# Editing a nanobody against a VapC ribonuclease

Our target is a VapC toxin family PIN domain ribonuclease from Microbacterium: MILLDTNVLIRLDAVRLPPADVALSAIAYSELQLGVERATDPALRRRRRNELMRLSALLEADWLPFDQAAADGYARLASRVILNRPARARSKDIMLAGHAYALGAAVLTFNPKDFELVSDEVEIIVPELR

Our starting binder is this nanobody: QVQLVESGGGLVQAGDSLTLSCAASGRTDSLKVMGWFRQHPGKEREFVASINLSDGSTYYADSVKGRFTISRDDVKNMVYLQMNSLKPEDTAVYYCAAMPGDFDTTSSRFYLYWGQGTQVTVSS

Predicted structure:
């Protein structure tokens, strides 16, 4: 199982997905939906909304809730990060990693450096471009 | 498949100006946005400025509005950050970044390509 990071989702047209079950996190959804809400140009906002709506259908996957198990996974990872990087410990990338931890999933991302503090507990995969 | 190289950092005095440059190479035709982020000592990266490569529109963090200007040279595949009226609180490592979309240009999580960073130090 692979959990897709936000930067993979915006380039999905050019990503060669590994042969694994795909998962989508409500954390990634929240980042994309914020991008929709922040668009002040109506045409841009409509384009972003339509793009976001197509992702789950295209991937044949649902946006998995950030439930109690995901929150437990987050807290485990963040408790280690907070010792040296307290602002990082509260970031969306550590929340996404915690969700992947709870699912037993790897994170697929173009930015593995964002996950280096938790890469010993969560597998980090960098995608190939087509 | 995109490489970004920053240059132009250094030590300056408060009130001085400085221009950072970012050279993009590789498969740059897929890029839609380039931007600048900075990382203060002991802090996380924060957004500074972005430019949309198709329409030239720009966006700035509140802390730099009126002092910093982002611009581009499409012929040279260069993006610049002109920093005027520098303050000690502008001291940071400055990173150039690029992304193939224009979703949320203020979030570092959408940027796929990053430079190695250039140090800017502003003495009081």
């Amino acid at each position: 199982m692979i959990l897709l990071d936000t930067n993979v989702l915006i380039r999905l047209d050019a990503v060669r997905l590994p042969p694994a079950d795909v998962a989508l996190s409500a954390i990634a959804y929240s980042e994309l939906q914020l991008g929709v809400e922040r668009a002040t140009d109506p045409a841009l906002r409509r384009r972003r909304r339509n793009e976001l709506m197509r992702l789950s259908a295209l991937l044949e996957a649902d946006w998995l809730p950030f439930d109690q198990a995901a929150a437990d996974g987050y807290a485990r990872l963040a408790s280690r990060v907070i010792l040296n990087r307290p602002a990082r410990a509260r970031s969306k990338d550590i929340m996404l990693a915690g969700h992947a931890y709870a699912l037993g999933a790897a994170v697929l991302t173009f930015n593995p450096k964002d996950f280096e503090l938790v890469s010993d507990e969560v597998e980090i995969i960098v995608p190939e471009l087509r | 498949q995109v490489q970004l190289v920053e240059s132009g950092g250094g030590l300056v005095q408060a009130g001085d100006s400085l221009t950072l440059s970012c050279a993009a190479s590789g498969r740059t035709d897929s890029l839609k946005v380039m931007g600048w982020f900075r990382q203060h000592p002991g802090k996380e990266r924060e957004f500074v400025a972005s430019i949309n490569l198709s329409d030239g529109s720009t966006y700035y963090a509140d802390s730099v509005k009126g002092r910093f200007t982002i611009s581009r040279d499409d012929v040279k595949n260069m993006v610049y950050l002109q920093m005027n009226s520098l303050k000690p609180e502008d001291t940071a490592v400055y990173y150039c970044a690029a992304m193939p979309g224009d979703f949320d240009t203020t979030s570092s999580r959408f940027y796929l390509y990053w430079g190695q960073g250039t140090q800017v130090t502003v003495s009081s």

We number residues sequentially along each chain, without an antibody numbering scheme. Every structure and outcome here comes from computational prediction, and none has been measured.

The site is mostly helical. The target offers hydrophobic surface at Ile10 and Leu32, an acidic cluster of Asp5, Glu31 and Asp93, and many arginines, including Arg38, Arg47 and Arg48. The nanobody meets it mainly through its third binding loop, CDR3. We compare each candidate with the template, the best design so far, which at first is the starting nanobody.

## Arg109 to Tyr and Phe110 to Thr

We begin in CDR3 with Arg109 to Tyr and Phe110 to Thr, and the candidate ranks far worse. In the template, Arg109 forms salt bridges with target Asp5 and Glu31, while Phe110 rests against target Thr6, Ile10, Glu31 and Leu32. The edits remove a charge and a large hydrophobic ring together. The candidate cannot be placed reliably, so we have no new contacts to read.

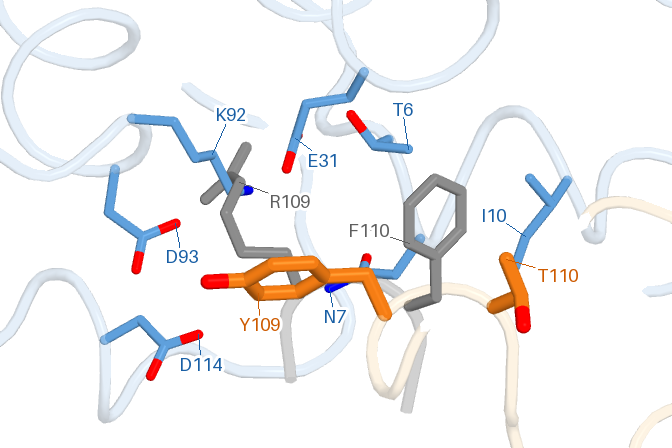
Arg109 to Tyr and Phe110 to Thr near target Thr6, Ile10, Glu31 and Asp93, with old side chains gray, new ones orange and target residues blue. The close-ups each come from a single predicted structure, whose polar contacts are dashed; the text follows the consensus of the predictions, so the two can differ.

## Arg27 to Tyr and Arg109 to Asp

Arg27 to Tyr with Arg109 to Asp also ranks far worse, again without a dependable pose. Binder Arg27, in CDR1, has no stable target contact to lose. Suspicion therefore falls on Asp109, which would face the target's acids with a negative charge of its own.

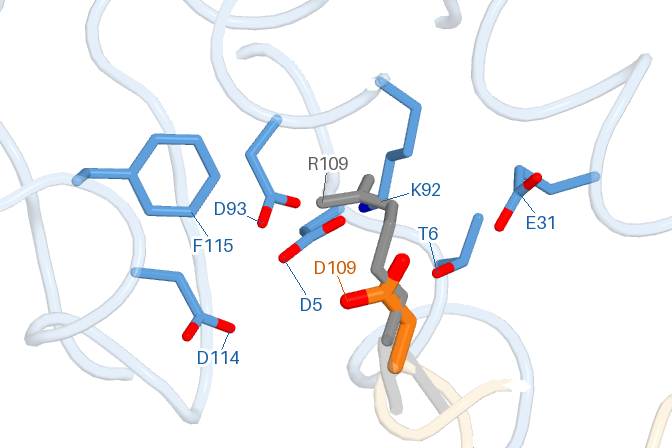
Arg109 to Asp beside target Asp5, Glu31, Lys92 and Asp93.

## Tyr59 to Glu and Phe110 to Leu

With Tyr59 to Glu and Phe110 to Leu, the candidate ranks better and becomes the template. In CDR2, the hydrogen bond from Tyr59 to target Arg38 gives way to a salt bridge from Glu59. The smaller Leu110 keeps only target Thr6 as a packing partner, and binder Asp102 shifts its salt bridge from target Arg47 to Arg48. The new charge pair at position 59 plausibly drives the gain, though this candidate cannot separate the edits.

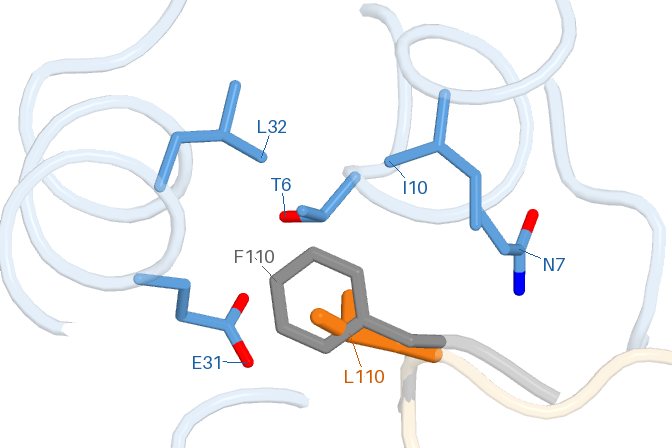
Phe110 to Leu among target Thr6, Ile10, Glu31 and Leu32.

## Asp102 to Trp and Leu110 to Tyr

Next come Asp102 to Trp and Leu110 to Tyr, which together rank far worse. The template's Asp102, in CDR3, holds target Arg48 by a salt bridge and a backbone hydrogen bond. Tryptophan gives up the charge, and both edits add bulk. Either could be the trouble, but the predicted placement is too uncertain to tell us.

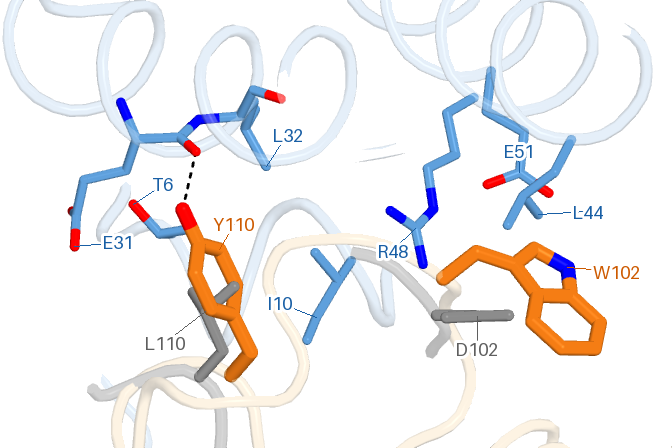
Asp102 to Trp and Leu110 to Tyr, with target Thr6, Ile10, Leu32 and Arg48.

## Met99 to Gln

Met99 to Gln, on its own, ranks better, and we carry it forward. Methionine at this CDR3 position lies against target Ile10, whereas glutamine only grazes it. Elsewhere, binder Asp102 regains its salt bridge to target Arg47, and binder Tyr111 gains a backbone hydrogen bond to target Asn111, although binder Lys32 now sits near the similarly charged Arg47. Perhaps the benefit is indirect, coming from how the loop settles.

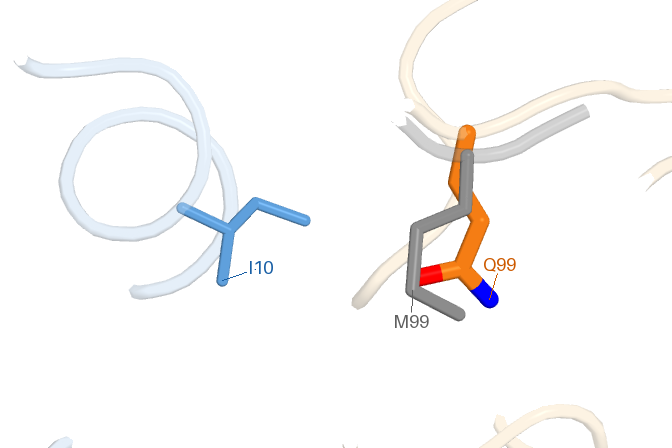
Met99 to Gln next to target Ile10.

## Glu59 to Thr

The candidate with Glu59 to Thr ranks worse. The salt bridge to target Arg38 disappears, and the short, neutral threonine finds no lasting contact in its place. Since this is a lone edit, it supports the idea that an acid facing Arg38 is useful.

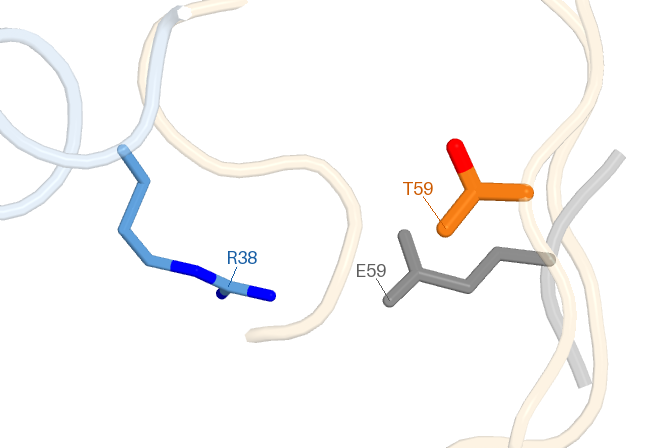
Glu59 to Thr next to target Arg38.

## Thr106 to Glu

Thr106 to Glu ranks about the same, so the template stays. In CDR3, Thr106 only brushes target Arg38, and Glu106 makes a salt bridge with it. But binder Glu59 loses its own bridge to that arginine. We seem to have traded one partner for another with no net benefit.

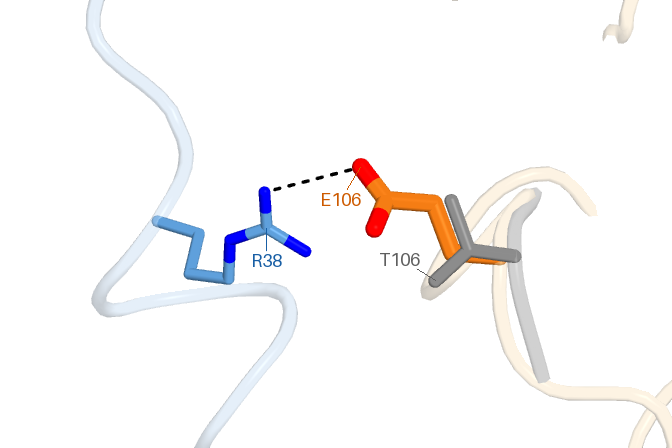
Thr106 to Glu alongside target Arg38.

## Gly101 to Glu and Asp102 to Glu

Combining Gly101 to Glu with Asp102 to Glu gives a candidate that ranks far worse. Glu101 presses against target Ile10, which glycine hardly reached, putting a charged residue beside hydrophobic surface. Glu102 keeps the backbone hydrogen bond to target Arg48 but loses the salt bridges to Arg47 and Arg48. Side-chain length may matter here as well as charge, and losing glycine's flexibility may add to the cost.

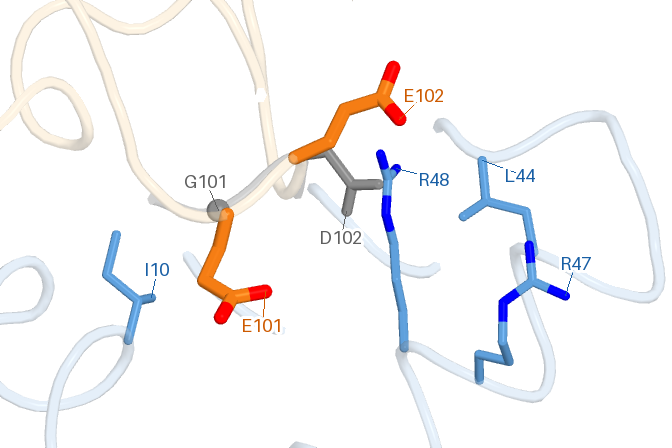
Gly101 to Glu and Asp102 to Glu, with target Ile10, Arg47 and Arg48.

## Phe103 to Leu

Phe103 to Leu ranks worse. The template's ring, in CDR3, nestles against target Leu32, Arg48 and Glu51. Leucine keeps Leu32 and Glu51 and reaches Ile10, but swaps packing against Arg48 for a backbone hydrogen bond. Salt bridges from binder Asp102 to target Arg48 and from binder Glu44 to target Arg85 also go. A flat ring may support Arg48 better than a branched chain does.

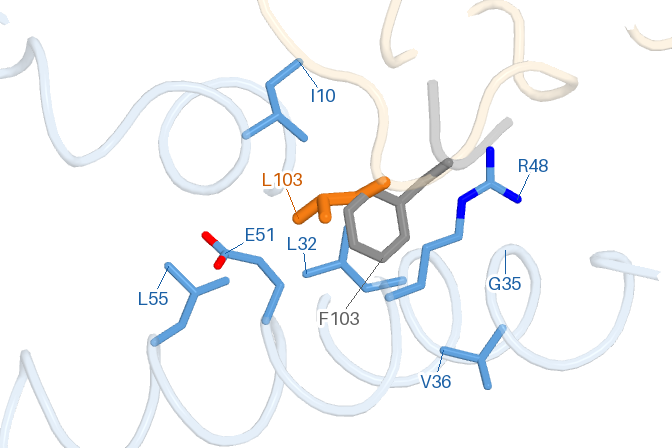
Phe103 to Leu among target Ile10, Leu32, Arg48 and Glu51.

## Phe103 to Gly and Leu110 to Met

Paired, Phe103 to Gly and Leu110 to Met rank far worse. Met110 extends the packing from target Thr6 to Ile10, Glu31 and Leu32. Gly103, however, offers only a backbone hydrogen bond to target Arg48, and binder Asp102 again loses its salt bridge there. The missing ring probably outweighs anything methionine adds.

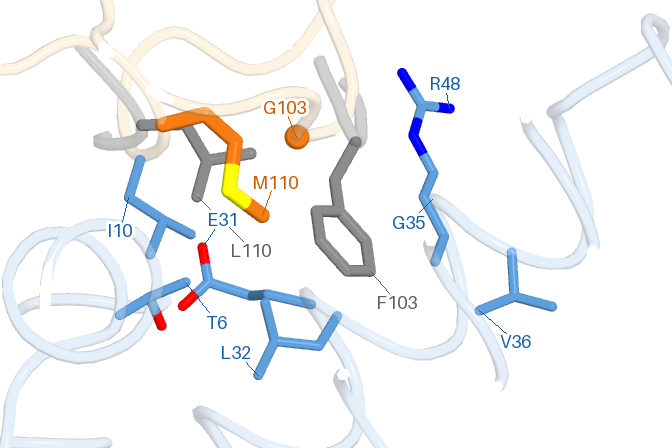
Phe103 to Gly and Leu110 to Met, with target Thr6, Ile10, Leu32 and Arg48.

## Arg109 to Leu

Now take Arg109 to Leu alone: it ranks far worse. In the template, Arg109 pairs with target Asp5, Glu31 and Asp93 and lies along Lys92. With leucine, no trustworthy pose emerges. This candidate isolates position 109, and suggests that the acidic cluster needs a long, positive side chain, which tyrosine and aspartate also fail to supply.

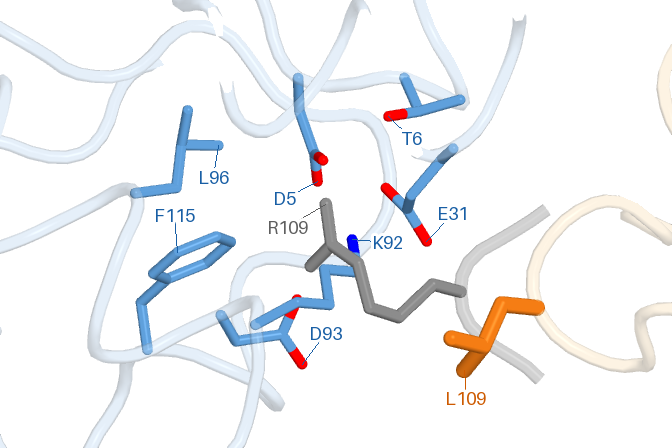
Arg109 to Leu beside target Asp5, Glu31, Lys92 and Asp93.

## Ser54 to Glu and Leu110 to Phe

Ser54 to Glu with Leu110 to Phe ranks better, and both edits enter the template. The restored phenylalanine reaches beyond target Thr6 to Ile10, Glu31 and Leu32, although binder Asp104 loses a salt bridge to target Arg38. Position 54, in CDR2, has no consistent target contact before or after. Fuller packing is the likelier explanation, but Glu54 could contribute a longer-range attraction to this arginine-rich surface.

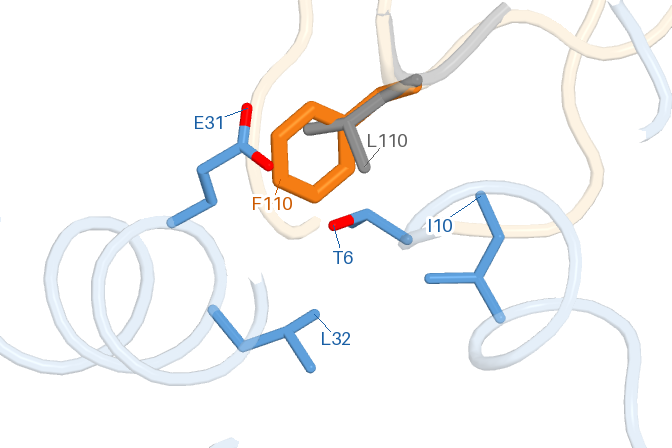
Leu110 to Phe among target Thr6, Ile10, Glu31 and Leu32.

## Arg27 to Ile and Tyr111 to Gln

The candidate carrying Arg27 to Ile and Tyr111 to Gln ranks far worse, and its position on the target is unresolved. In the template, Arg27 only skims target Arg130, and Tyr111 in CDR3 makes a backbone hydrogen bond to target Asn111. Those contacts do not explain so large a drop.

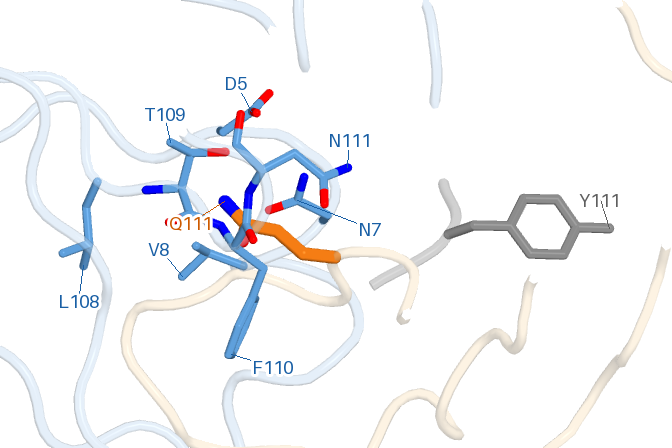
Tyr111 to Gln, overlaid on the template's pose, near target Asn7, Phe110 and Asn111.

## Phe103 to Val

With Phe103 to Val as its only edit, the candidate ranks far worse. Valine touches target Gly35 and Arg48 but gives up the ring's contacts with Leu32 and Glu51. Taken with leucine and glycine, this suggests that the position needs size and reach as well as hydrophobic character.

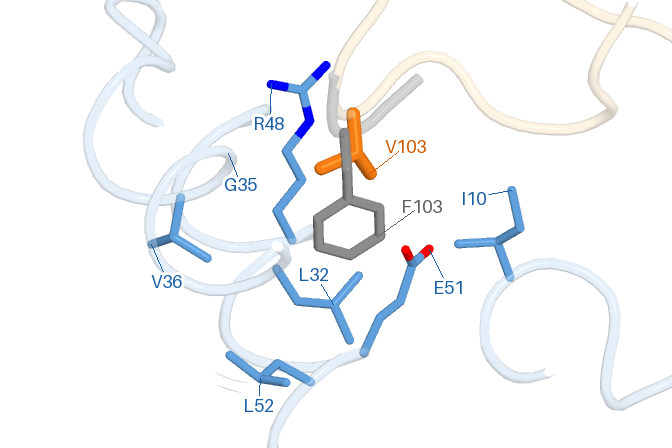
Phe103 to Val among target Leu32, Gly35, Arg48 and Glu51.

## Glu59 to Trp and Asp102 to Asn

Glu59 to Trp plus Asp102 to Asn ranks worse. Trp59 loses hold of target Arg38. Asn102, close to aspartate in shape but neutral, keeps the backbone hydrogen bond to target Arg48 without the salt bridges to Arg47 and Arg48. Both edits take an acid away from an arginine, so they may share the cost.

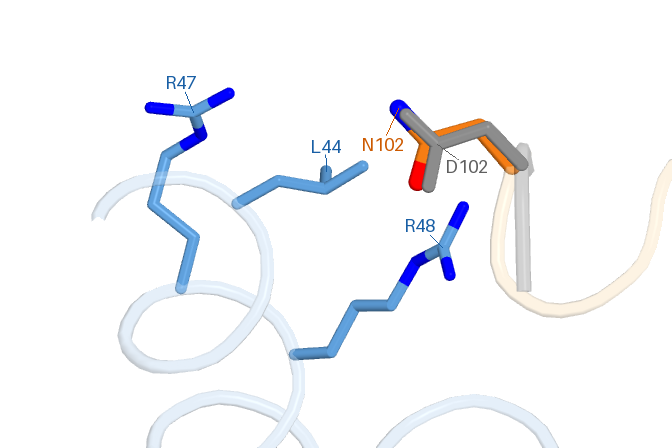
Asp102 to Asn near target Leu44, Arg47 and Arg48.

## Pro100 to Met and Phe103 to Tyr

When Pro100 to Met accompanies Phe103 to Tyr, the candidate ranks far worse. In CDR3, Met100 keeps proline's contact with target Arg11 and adds a backbone hydrogen bond there, but leaves Ile10. Tyr103 packs broadly and hydrogen bonds to the backbone of target Leu32. Meanwhile, binder Phe110 comes away from target Glu31 and Leu32, and binder Leu112 from target Asn7. The new bonds seem to come at the expense of the loop's wider fit, and either edit could be responsible.

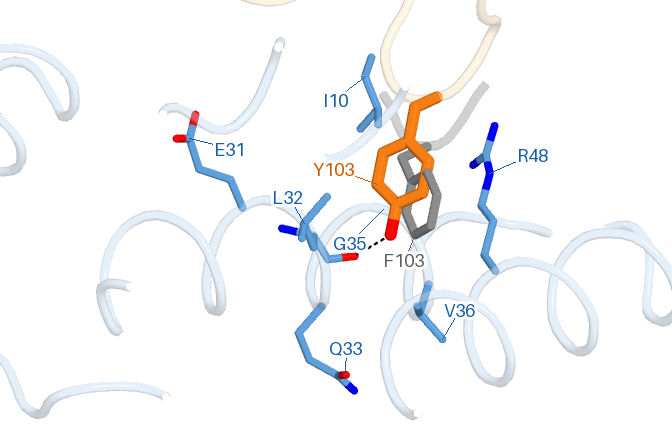
Phe103 to Tyr among target Ile10, Leu32, Gly35 and Arg48.

## Ser54 to Glu, Tyr59 to Glu and Met99 to Gln together

The best design overall carries Ser54 to Glu, Tyr59 to Glu and Met99 to Gln, with position 110 back at phenylalanine. It ranks far better than the start, and its interface is predicted with confidence.

Here is its sequence: QVQLVESGGGLVQAGDSLTLSCAASGRTDSLKVMGWFRQHPGKEREFVASINLEDGSTEYADSVKGRFTISRDDVKNMVYLQMNSLKPEDTAVYYCAAQPGDFDTTSSRFYLYWGQGTQVTVSS

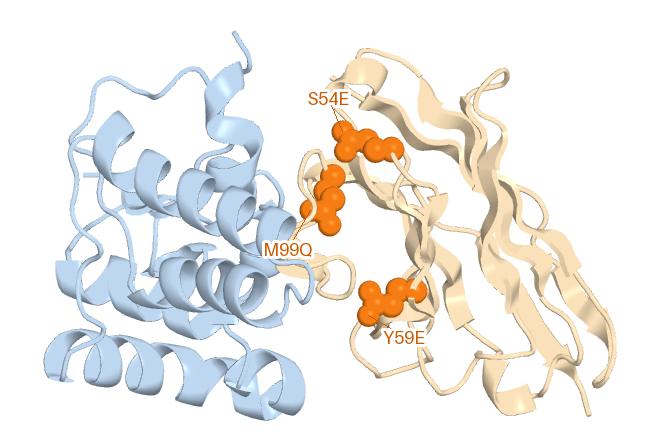
The whole final complex, with the target pale blue, the binder pale orange and side chains that differ from the start as orange spheres.

So what does this target want? The predictions favor a CDR3 built around a long, positive Arg109 in the target's acidic cluster and a short, negative Asp102 facing target Arg47 and Arg48. They favor phenylalanine at binder position 103 and, less cleanly demonstrated, at 110, with both rings against target Leu32. Around that core, they prefer glutamine to methionine at binder position 99, and an acid such as Glu59 facing target Arg38.

They argue against removing those charges, shrinking Phe103, or accepting new hydrogen bonds at the cost of existing packing. And an extra acid aimed at target Arg38, once that arginine has a partner, brings no predicted gain.